# Substitutions in a nanobody directed at a DUF2188 domain-containing protein

A tryptophan, offering a broad aromatic face from one of the strands, is the most distinctive residue of this site on the target, a DUF2188 domain-containing protein. Around it lie isoleucines, lysines and glycine-rich loops. All structures and binding effects described here were computed, and however reasonable they seem, none was measured.

Target sequence: MTGKNQWVSPHGDQWAVKGAGNGKATKLFDKKSDALDFAKNVAKNQHSELIGQKQNGQINLKNSYGKDPFPPKDKN

Starting nanobody: QVQLQESGGGLVQPGGSLRLSCAASGDIDSNALLGWYRQSPGKQRELVATIDRRGGAFHVYSVKGRFTISRENAKNAWYLQMNSLKPEDTGVYYCHALLRGLRQSWGQGTQVTVSS

Predicted complex (target, then binder):
Amino acid sequence: MTGKNQWVSPHGDQWAVKGAGNGKATKLFDKKSDALDFAKNVAKNQHSELIGQKQNGQINLKNSYGKDPFPPKDKN
Amino acid sequence: QVQLQESGGGLVQPGGSLRLSCAASGDIDSNALLGWYRQSPGKQRELVATIDRRGGAFHVYSVKGRFTISRENAKNAWYLQMNSLKPEDTGVYYCHALLRGLRQSWGQGTQVTVSS
């Protein structure tokens, strides 16, 4: 892994995206799905993991994007 | 099977410090997310902090700037340094490992009491 793992966490009525080790959230979103999409793109670009929390703070998602430097080719 | 054992809890005055330790016996997945949770009276167990295999720490907002998680790979151990303690930090603290497939391993818990 070359980049910081990306967290999607509840933040009041919103969802925060924050890199592991950072002091502040990178961005806040109203919808969790938008936060997850943003954090997934960051994790993919940095070859790190996406860690997601539920509203109650429990971790329910841990996906790695650093395992395959040559994903299956797009057929087009 | 992984077994986790906490130590370092106790009674402390507001503004004081404690350091919690977790020792693991058995094999921990190299990708495990290591951490600390706490459970205050009348509340559900909540995440406090995690540390990943590269040392990347995540702290929940309520403890940011006051608590610091760290790990010591050679000893298969991780720690929670708790500074500027407040009465609201009172609770049972559990060390935790999130393993492959979202499997979890928990310690027995250590009491932290911050008396006002």
């Amino acid at each position: 892994m070359t980049g910081k793992n990306q967290w999607v966490s509840p933040h009041g009525d919103q969802w925060a995206v924050k890199g592991a080790g950072n002091g502040k959230a990178t961005k806040l979103f109203d919808k969790k799905s938008d936060a997850l999409d943003f954090a997934k793109n960051v994790a993919k670009n940095q070859h790190s993991e996406l860690i997601g929390q539920k509203q109650n703070g429990q971790i329910n998602l841990k996906n790695s994007y650093g395992k395959d430097p040559f994903p299956p080719k797009d057929k087009n | 099977q992984v077994q986790l054992q906490e130590s370092g809890g106790g009674l402390v005055q507001p503004g004081g410090s404690l350091r919690l330790s977790c020792a693991a016996s058995g094999d921990i997945d190299s990708n495990a997310l290591l951490g600390w949770y706490r459970q205050s009276p009348g509340k559900q167990r909540e995440l406090v902090a995690t540390i990943d295999r590269r040392g990347g720490a995540f702290h929940v907002y309520s403890v940011k700037g006051r608590f610091t998680i760290s790990r010591e790979n050679a000893k298969n151990a991780w720690y929670l340094q708790m500074n500027s303690l407040k009465p609201e930090d009172t609770g049972v603290y559990y060390c935790h490992a999130l393993l492959r497939g979202l499997r979890q391993s928990w310690g027995q818990g250590t009491q932290v009491t911050v008396s006002s």

Residues are numbered sequentially along each chain, without an antibody numbering scheme. In the starting model, the nanobody's Leu33 in CDR1 and Thr50 and Phe58 in CDR2 gathered around target Trp7. In CDR3, Leu98 lay against target Ile59 and Lys62, and Leu102 against target Asn60. Each variant was made from the running best and compared with it.

## Thr50 to Val, Phe58 to Leu and Leu102 to Met

Together, these substitutions were predicted to diminish binding. The variant could not be placed reliably on the target, so its contacts are unknown. Valine removed the hydroxyl of Thr50 and leucine the ring of Phe58, both beside target Trp7, while methionine altered the CDR3 side chain meeting target Asn60. Any of these could have been responsible.

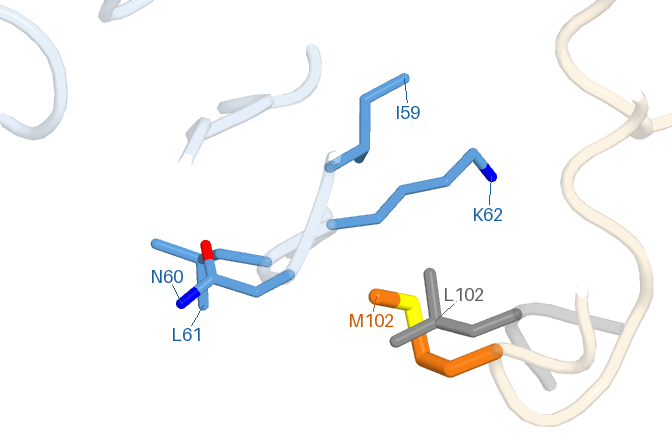
Leu102 to Met near target Ile59, Asn60, Leu61 and Lys62, with the old side chain gray, the new one orange and target residues blue. The close-ups each come from a single predicted structure, whose polar contacts are dashed; only those that persist from model to model count as bonds in the text.

## Leu33 to Phe and Phe58 to Gly

A large predicted loss followed, with no dependable pose. Leu33 had fitted among target Trp7, Ile51 and Lys62, where a rigid ring may be hard to accommodate. Glycine also removed the side chain that had covered target Trp7 and Lys18.

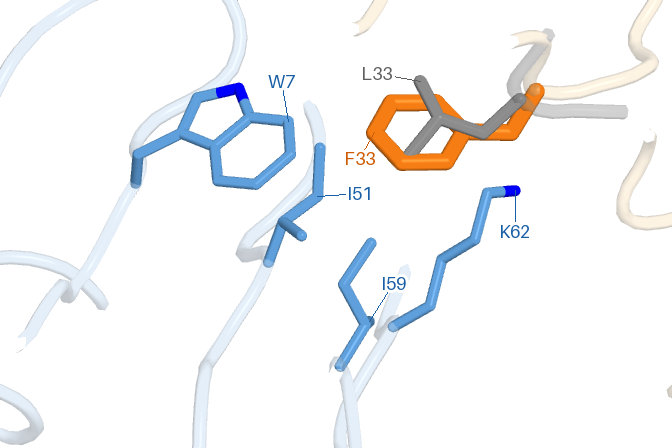
Leu33 to Phe, laid onto the earlier design's pose, with target Trp7, Ile51, Ile59 and Lys62.

## Ala57 to Val and Phe58 to Met

This CDR2 pair was predicted to boost binding and became the running best. Val57 kept the main-chain hydrogen bond to target Gly21. Met58 retained the packing against target Trp7 and Lys18 and also reached Ala20. The pose shifted, and the nanobody's Leu102 picked up target Leu61. A flexible, nonpolar methionine may follow this surface more closely than a flat ring, although neither substitution was tested alone.

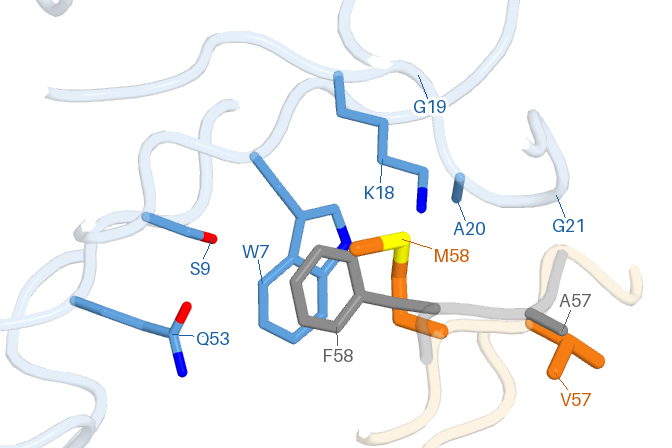
Phe58 to Met and Ala57 to Val, with target Trp7, Lys18, Ala20 and Gly21.

## Arg54 to Ile and Leu98 to Lys

Predicted binding diminished sharply, and no trustworthy pose emerged. Arg54 in CDR2 had rested against target Thr2, and Leu98 against target Ile59 and Lys62. Lysine would bring a positive charge to a nonpolar contact beside another lysine, a plausible cost, but the isoleucine may also have contributed.

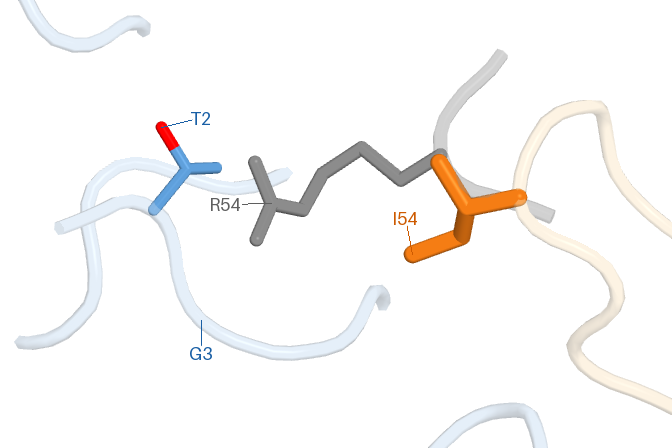
Arg54 to Ile beside target Thr2 and Gly3.

## Arg54 to Pro

On its own, this substitution gave a predicted loss. The packing against target Thr2 disappeared, and proline only grazed target Asn5. Its short ring probably lacked the reach, and may also have constrained the CDR2 backbone unfavorably.

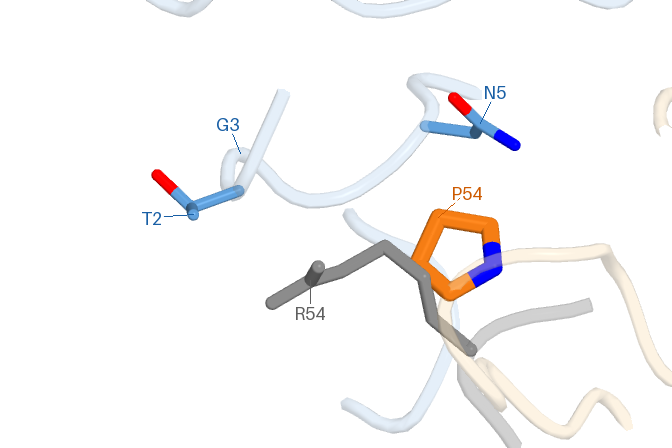
Arg54 to Pro with target Thr2, Gly3 and Asn5.

## Leu33 to Val and Thr50 to Leu

The pair was predicted to diminish binding greatly and left the pose uncertain. Both original residues had touched target Trp7. Shortening one while enlarging the other kept the region nonpolar but may have spoiled its fit around the indole ring.

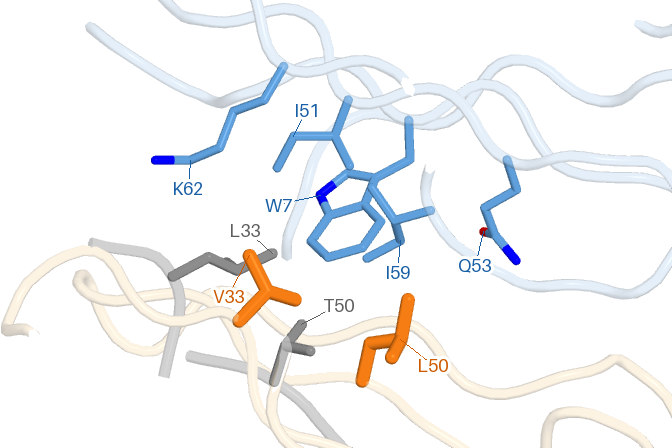
Leu33 to Val and Thr50 to Leu, with target Trp7, Ile51 and Ile59.

## Thr50 to Val, Gly56 to Ser and Leu102 to Met

This combination produced a large predicted loss, without a reliable model of the complex. Thr50 had contacted target Trp7, Gly56 in CDR2 had brushed target Ala20, and Leu102 had met target Asn60 and Leu61. Val50 and Met102 had now failed together twice, which cast suspicion on them without separating their effects. Serine may additionally have restricted the loop.

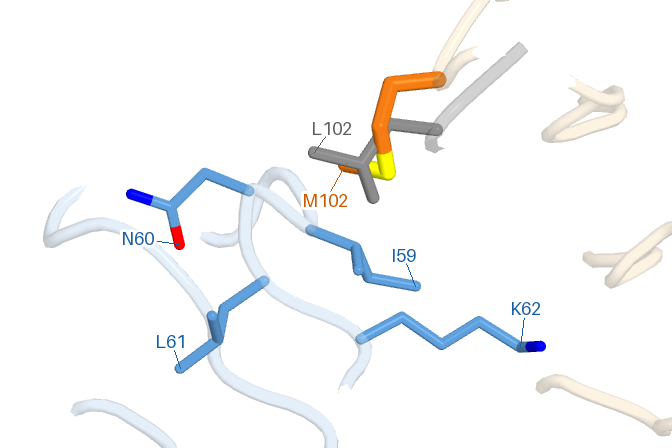
Leu102 to Met with target Ile59, Asn60, Leu61 and Lys62.

## Arg54 to Leu and Val57 to Asn

A predicted gain made this variant the running best. Leu54 lay against target Thr2 as arginine had, suggesting that this contact needed no charge. Asn57 preserved the backbone bond to target Gly21, while the nanobody's Met58 lost touch with target Ala20. These contacts do not explain the improvement.

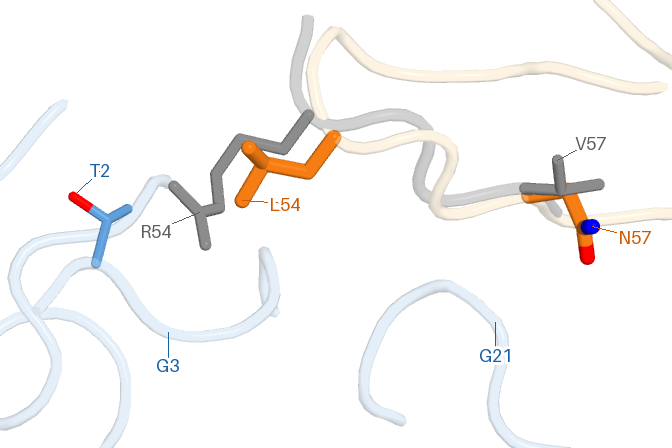
Arg54 to Leu and Val57 to Asn, with target Thr2, Gly3 and Gly21.

## Ser30 to Gly, Met58 to Phe and Arg103 to Gly

Binding was predicted to diminish markedly. The restored Phe58 met target Trp7 and Lys18, where methionine in this comparison met only Trp7, so lost packing was not the evident cause. Neither position 30 in CDR1 nor 103 in CDR3 held a steady target contact before or after. The glycines may have loosened those loops, or methionine may simply have fitted better.

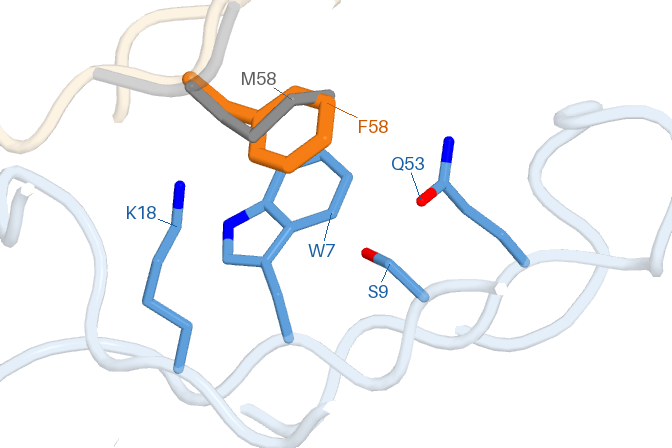
Met58 to Phe with target Trp7, Ser9, Lys18 and Gln53.

## Arg53 to Tyr and Gly56 to Trp

Introducing these aromatic residues into CDR2 led to a predicted loss. Arg53 had sat near the like charge of target Lys67, whereas tyrosine leaned on target Glu49. Gly56 had only skimmed target Ala20 and Gly21, but tryptophan pressed against both and against Lys4. The nanobody's Asn31 also gained a hydrogen bond to target Glu49, and Met58 regained target Ala20. The contacts thus looked richer and leave the loss unexplained, though replacing a loop glycine may have carried a conformational cost.

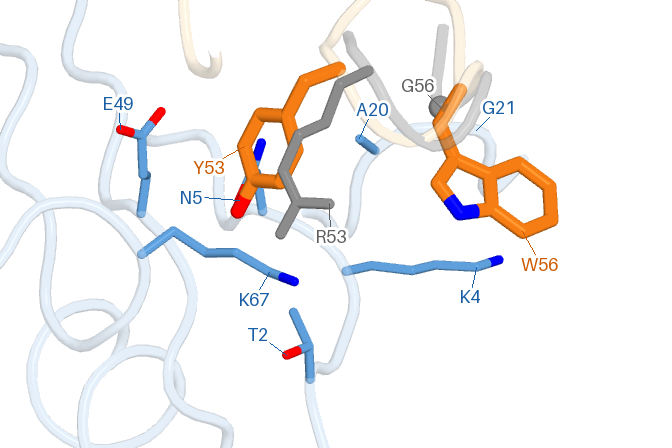
Gly56 to Trp and Arg53 to Tyr, with target Lys4, Ala20, Gly21, Glu49 and Lys67.

## Arg53 to Lys and Leu54 to Pro

The predicted loss here was large, and the nanobody found no convincing pose. Lysine kept the positive charge that had lain near target Lys67, while proline replaced the leucine resting on target Thr2. Proline was the likelier culprit, having already been unfavorable alone at this position.

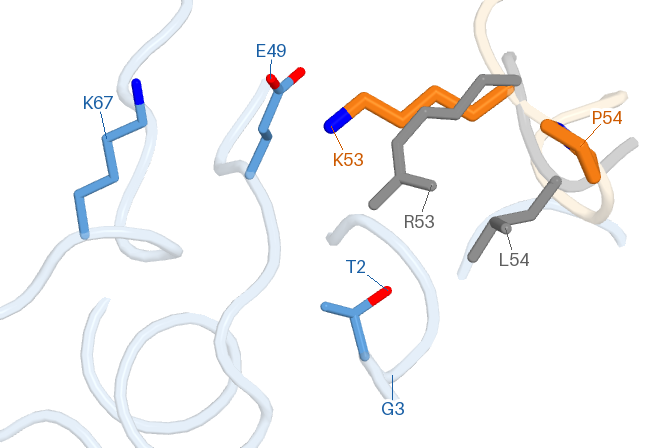
Arg53 to Lys and Leu54 to Pro, with target Thr2, Gly3, Glu49 and Lys67.

## Gly101 to Ile

This single CDR3 substitution was predicted to boost binding and was carried forward. Glycine had made no steady contact, but isoleucine packed along target Ile59, Asn60 and Leu61, displacing the nanobody's Leu102 from the latter two. Leu99 in the same loop gained a backbone hydrogen bond to target Lys62, and Met58 again reached target Ala20. The branched hydrocarbon probably suited this partly nonpolar stretch and helped seat CDR3 against it.

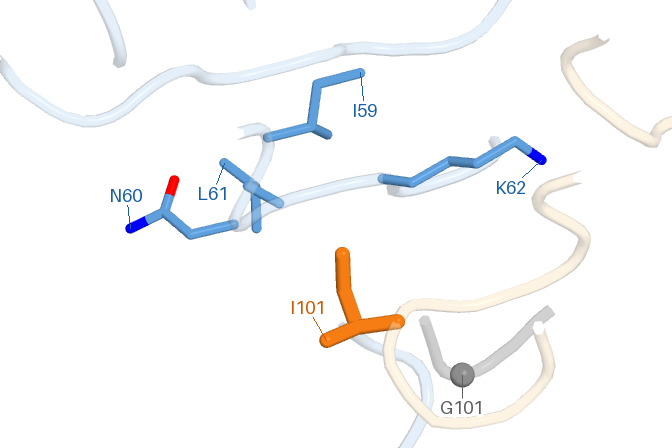
Gly101 to Ile, with the old binder laid onto the new pose, beside target Ile59, Asn60, Leu61 and Lys62.

## Asn57 to Ala, Leu98 to Met and Arg100 to Gln

These substitutions brought a predicted gain and formed the new running best. Ala57 kept the bond to target Gly21, as expected for an interaction between backbones. Met98 covered target Ile59 and Lys62 as leucine had. Arg100 in CDR3 had made only glancing contact with target Asp74, and glutamine made none consistently. Methionine's flexibility or reduced positive charge near a lysine-rich target might have helped, but the contacts identify no cause.

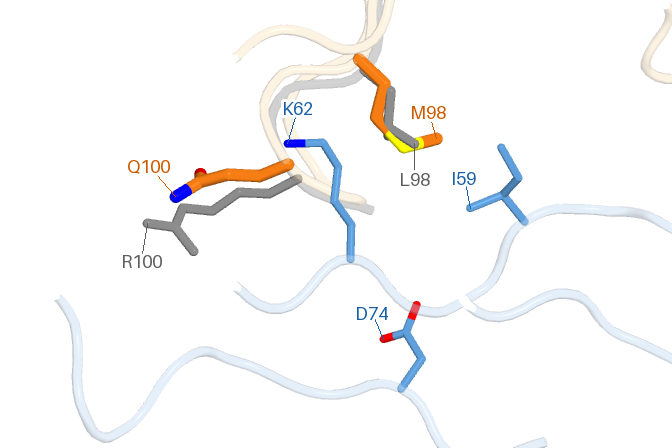
Leu98 to Met and Arg100 to Gln, with target Ile59, Lys62 and Asp74.

## Ser30 to Asp and Leu33 to Ile

This CDR1 pair was predicted to diminish binding substantially. Position 30 remained without a steady partner. Leu33 had touched target Trp7 and Ile51, whereas isoleucine met Ile51 and Lys62 and left the tryptophan. The backbone hydrogen bond linking framework Arg45 to target Gln58 was also lost. Branching nearer the backbone may have cost the reach to Trp7, though an effect of aspartate cannot be excluded.

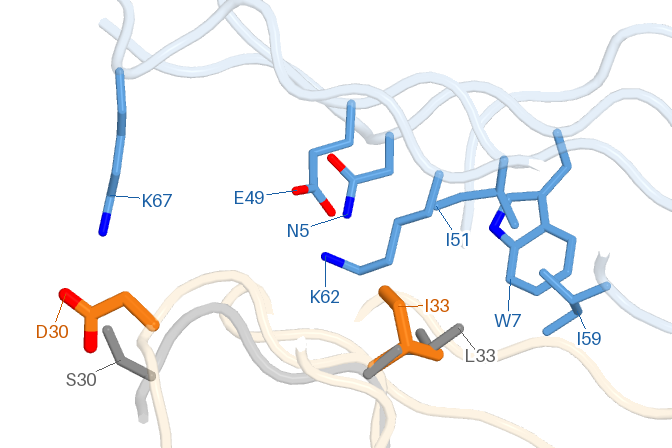
Leu33 to Ile and Ser30 to Asp, with target Trp7, Ile51 and Lys62 among the surrounding residues.

## Leu33 to Tyr and Ile101 to Arg

The result was a steep predicted loss with no credible pose. Tyrosine put a bulky ring where leucine had met target Trp7 and Ile51. Arginine put a charge where isoleucine had covered target Ile59, Asn60 and Leu61, close to Lys62. Either could have disrupted a nonpolar contact.

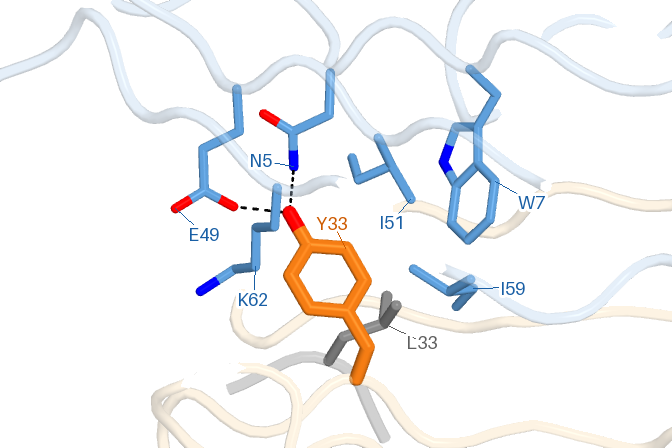
Leu33 to Tyr with target Trp7, Ile51, Ile59 and Lys62.

## Leu33 to Ile and Leu99 to Ala

Predicted binding fell heavily with this pair. Ala99 retained the backbone hydrogen bond to target Lys62, while Ile33 again exchanged target Trp7 for Lys62 and kept Ile51. Seeing the same change with a different accompanying substitution strengthened the inference that leucine's shape mattered, although position 33 was never varied alone.

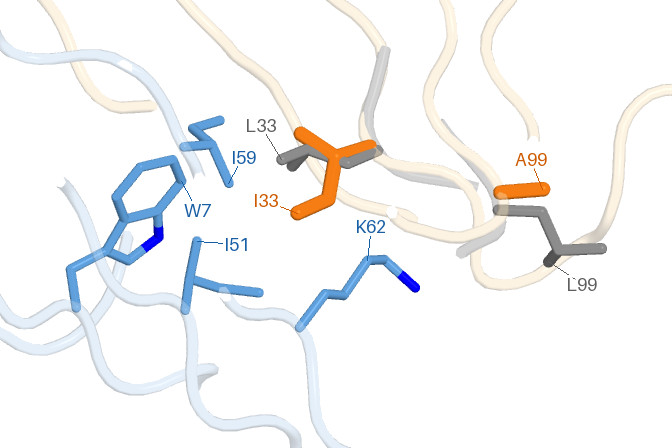
Leu33 to Ile and Leu99 to Ala, with target Trp7, Ile51, Ile59 and Lys62.

## What the target favors in a binder

The best design overall was the variant that introduced Ala57, Met98 and Gln100. It differed from the start by Arg54 to Leu, Phe58 to Met, Leu98 to Met, Arg100 to Gln and Gly101 to Ile, with position 57 back at alanine. Its interface was modelled confidently, and its predicted gain over the starting nanobody was large.

Final nanobody: QVQLQESGGGLVQPGGSLRLSCAASGDIDSNALLGWYRQSPGKQRELVATIDRLGGAMHVYSVKGRFTISRENAKNAWYLQMNSLKPEDTGVYYCHAMLQILRQSWGQGTQVTVSS

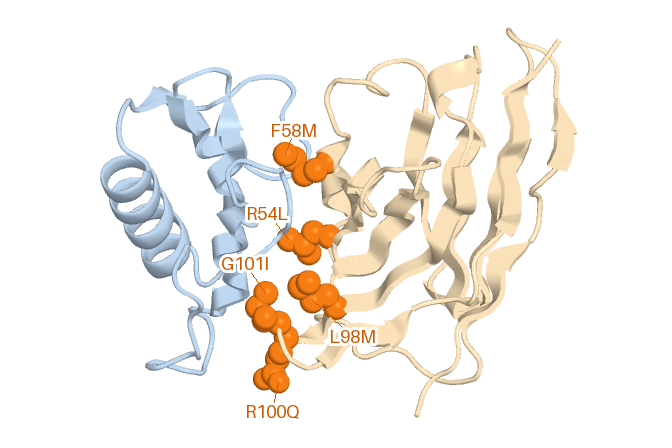
The whole final complex, with the target pale blue, the nanobody pale orange and side chains that differ from the start as orange spheres.

The predictions favored closely fitted, mostly aliphatic side chains on two patches. Target Trp7 was best served by the nanobody's Leu33, Thr50 and Met58, with Leu33 also meeting target Ile51 and Met58 reaching target Lys18 and Ala20. The target stretch from Ile59 to Lys62 favored nonpolar partners: Met98, framework Leu47 and Ile101, the only gain traced to a single substitution.

Hydrogen bonds surrounded these patches, joining the nanobody's Asn31 and Leu99 to target Lys62, Arg45 to target Gln58, Asp52 to target Asn5, Arg53 to target Thr2 and Lys64 to target Gly23. Position 57 bonded to target Gly21 through its backbone and accepted alanine, valine or asparagine.

The predictions argued directly against proline at nanobody position 54. On evidence from combined substitutions, they also discouraged replacing Leu33, Thr50 or Gly56, placing a positive charge at 98 or 101, and introducing glycines into the loops. Extra contacts alone did not ensure a predicted gain.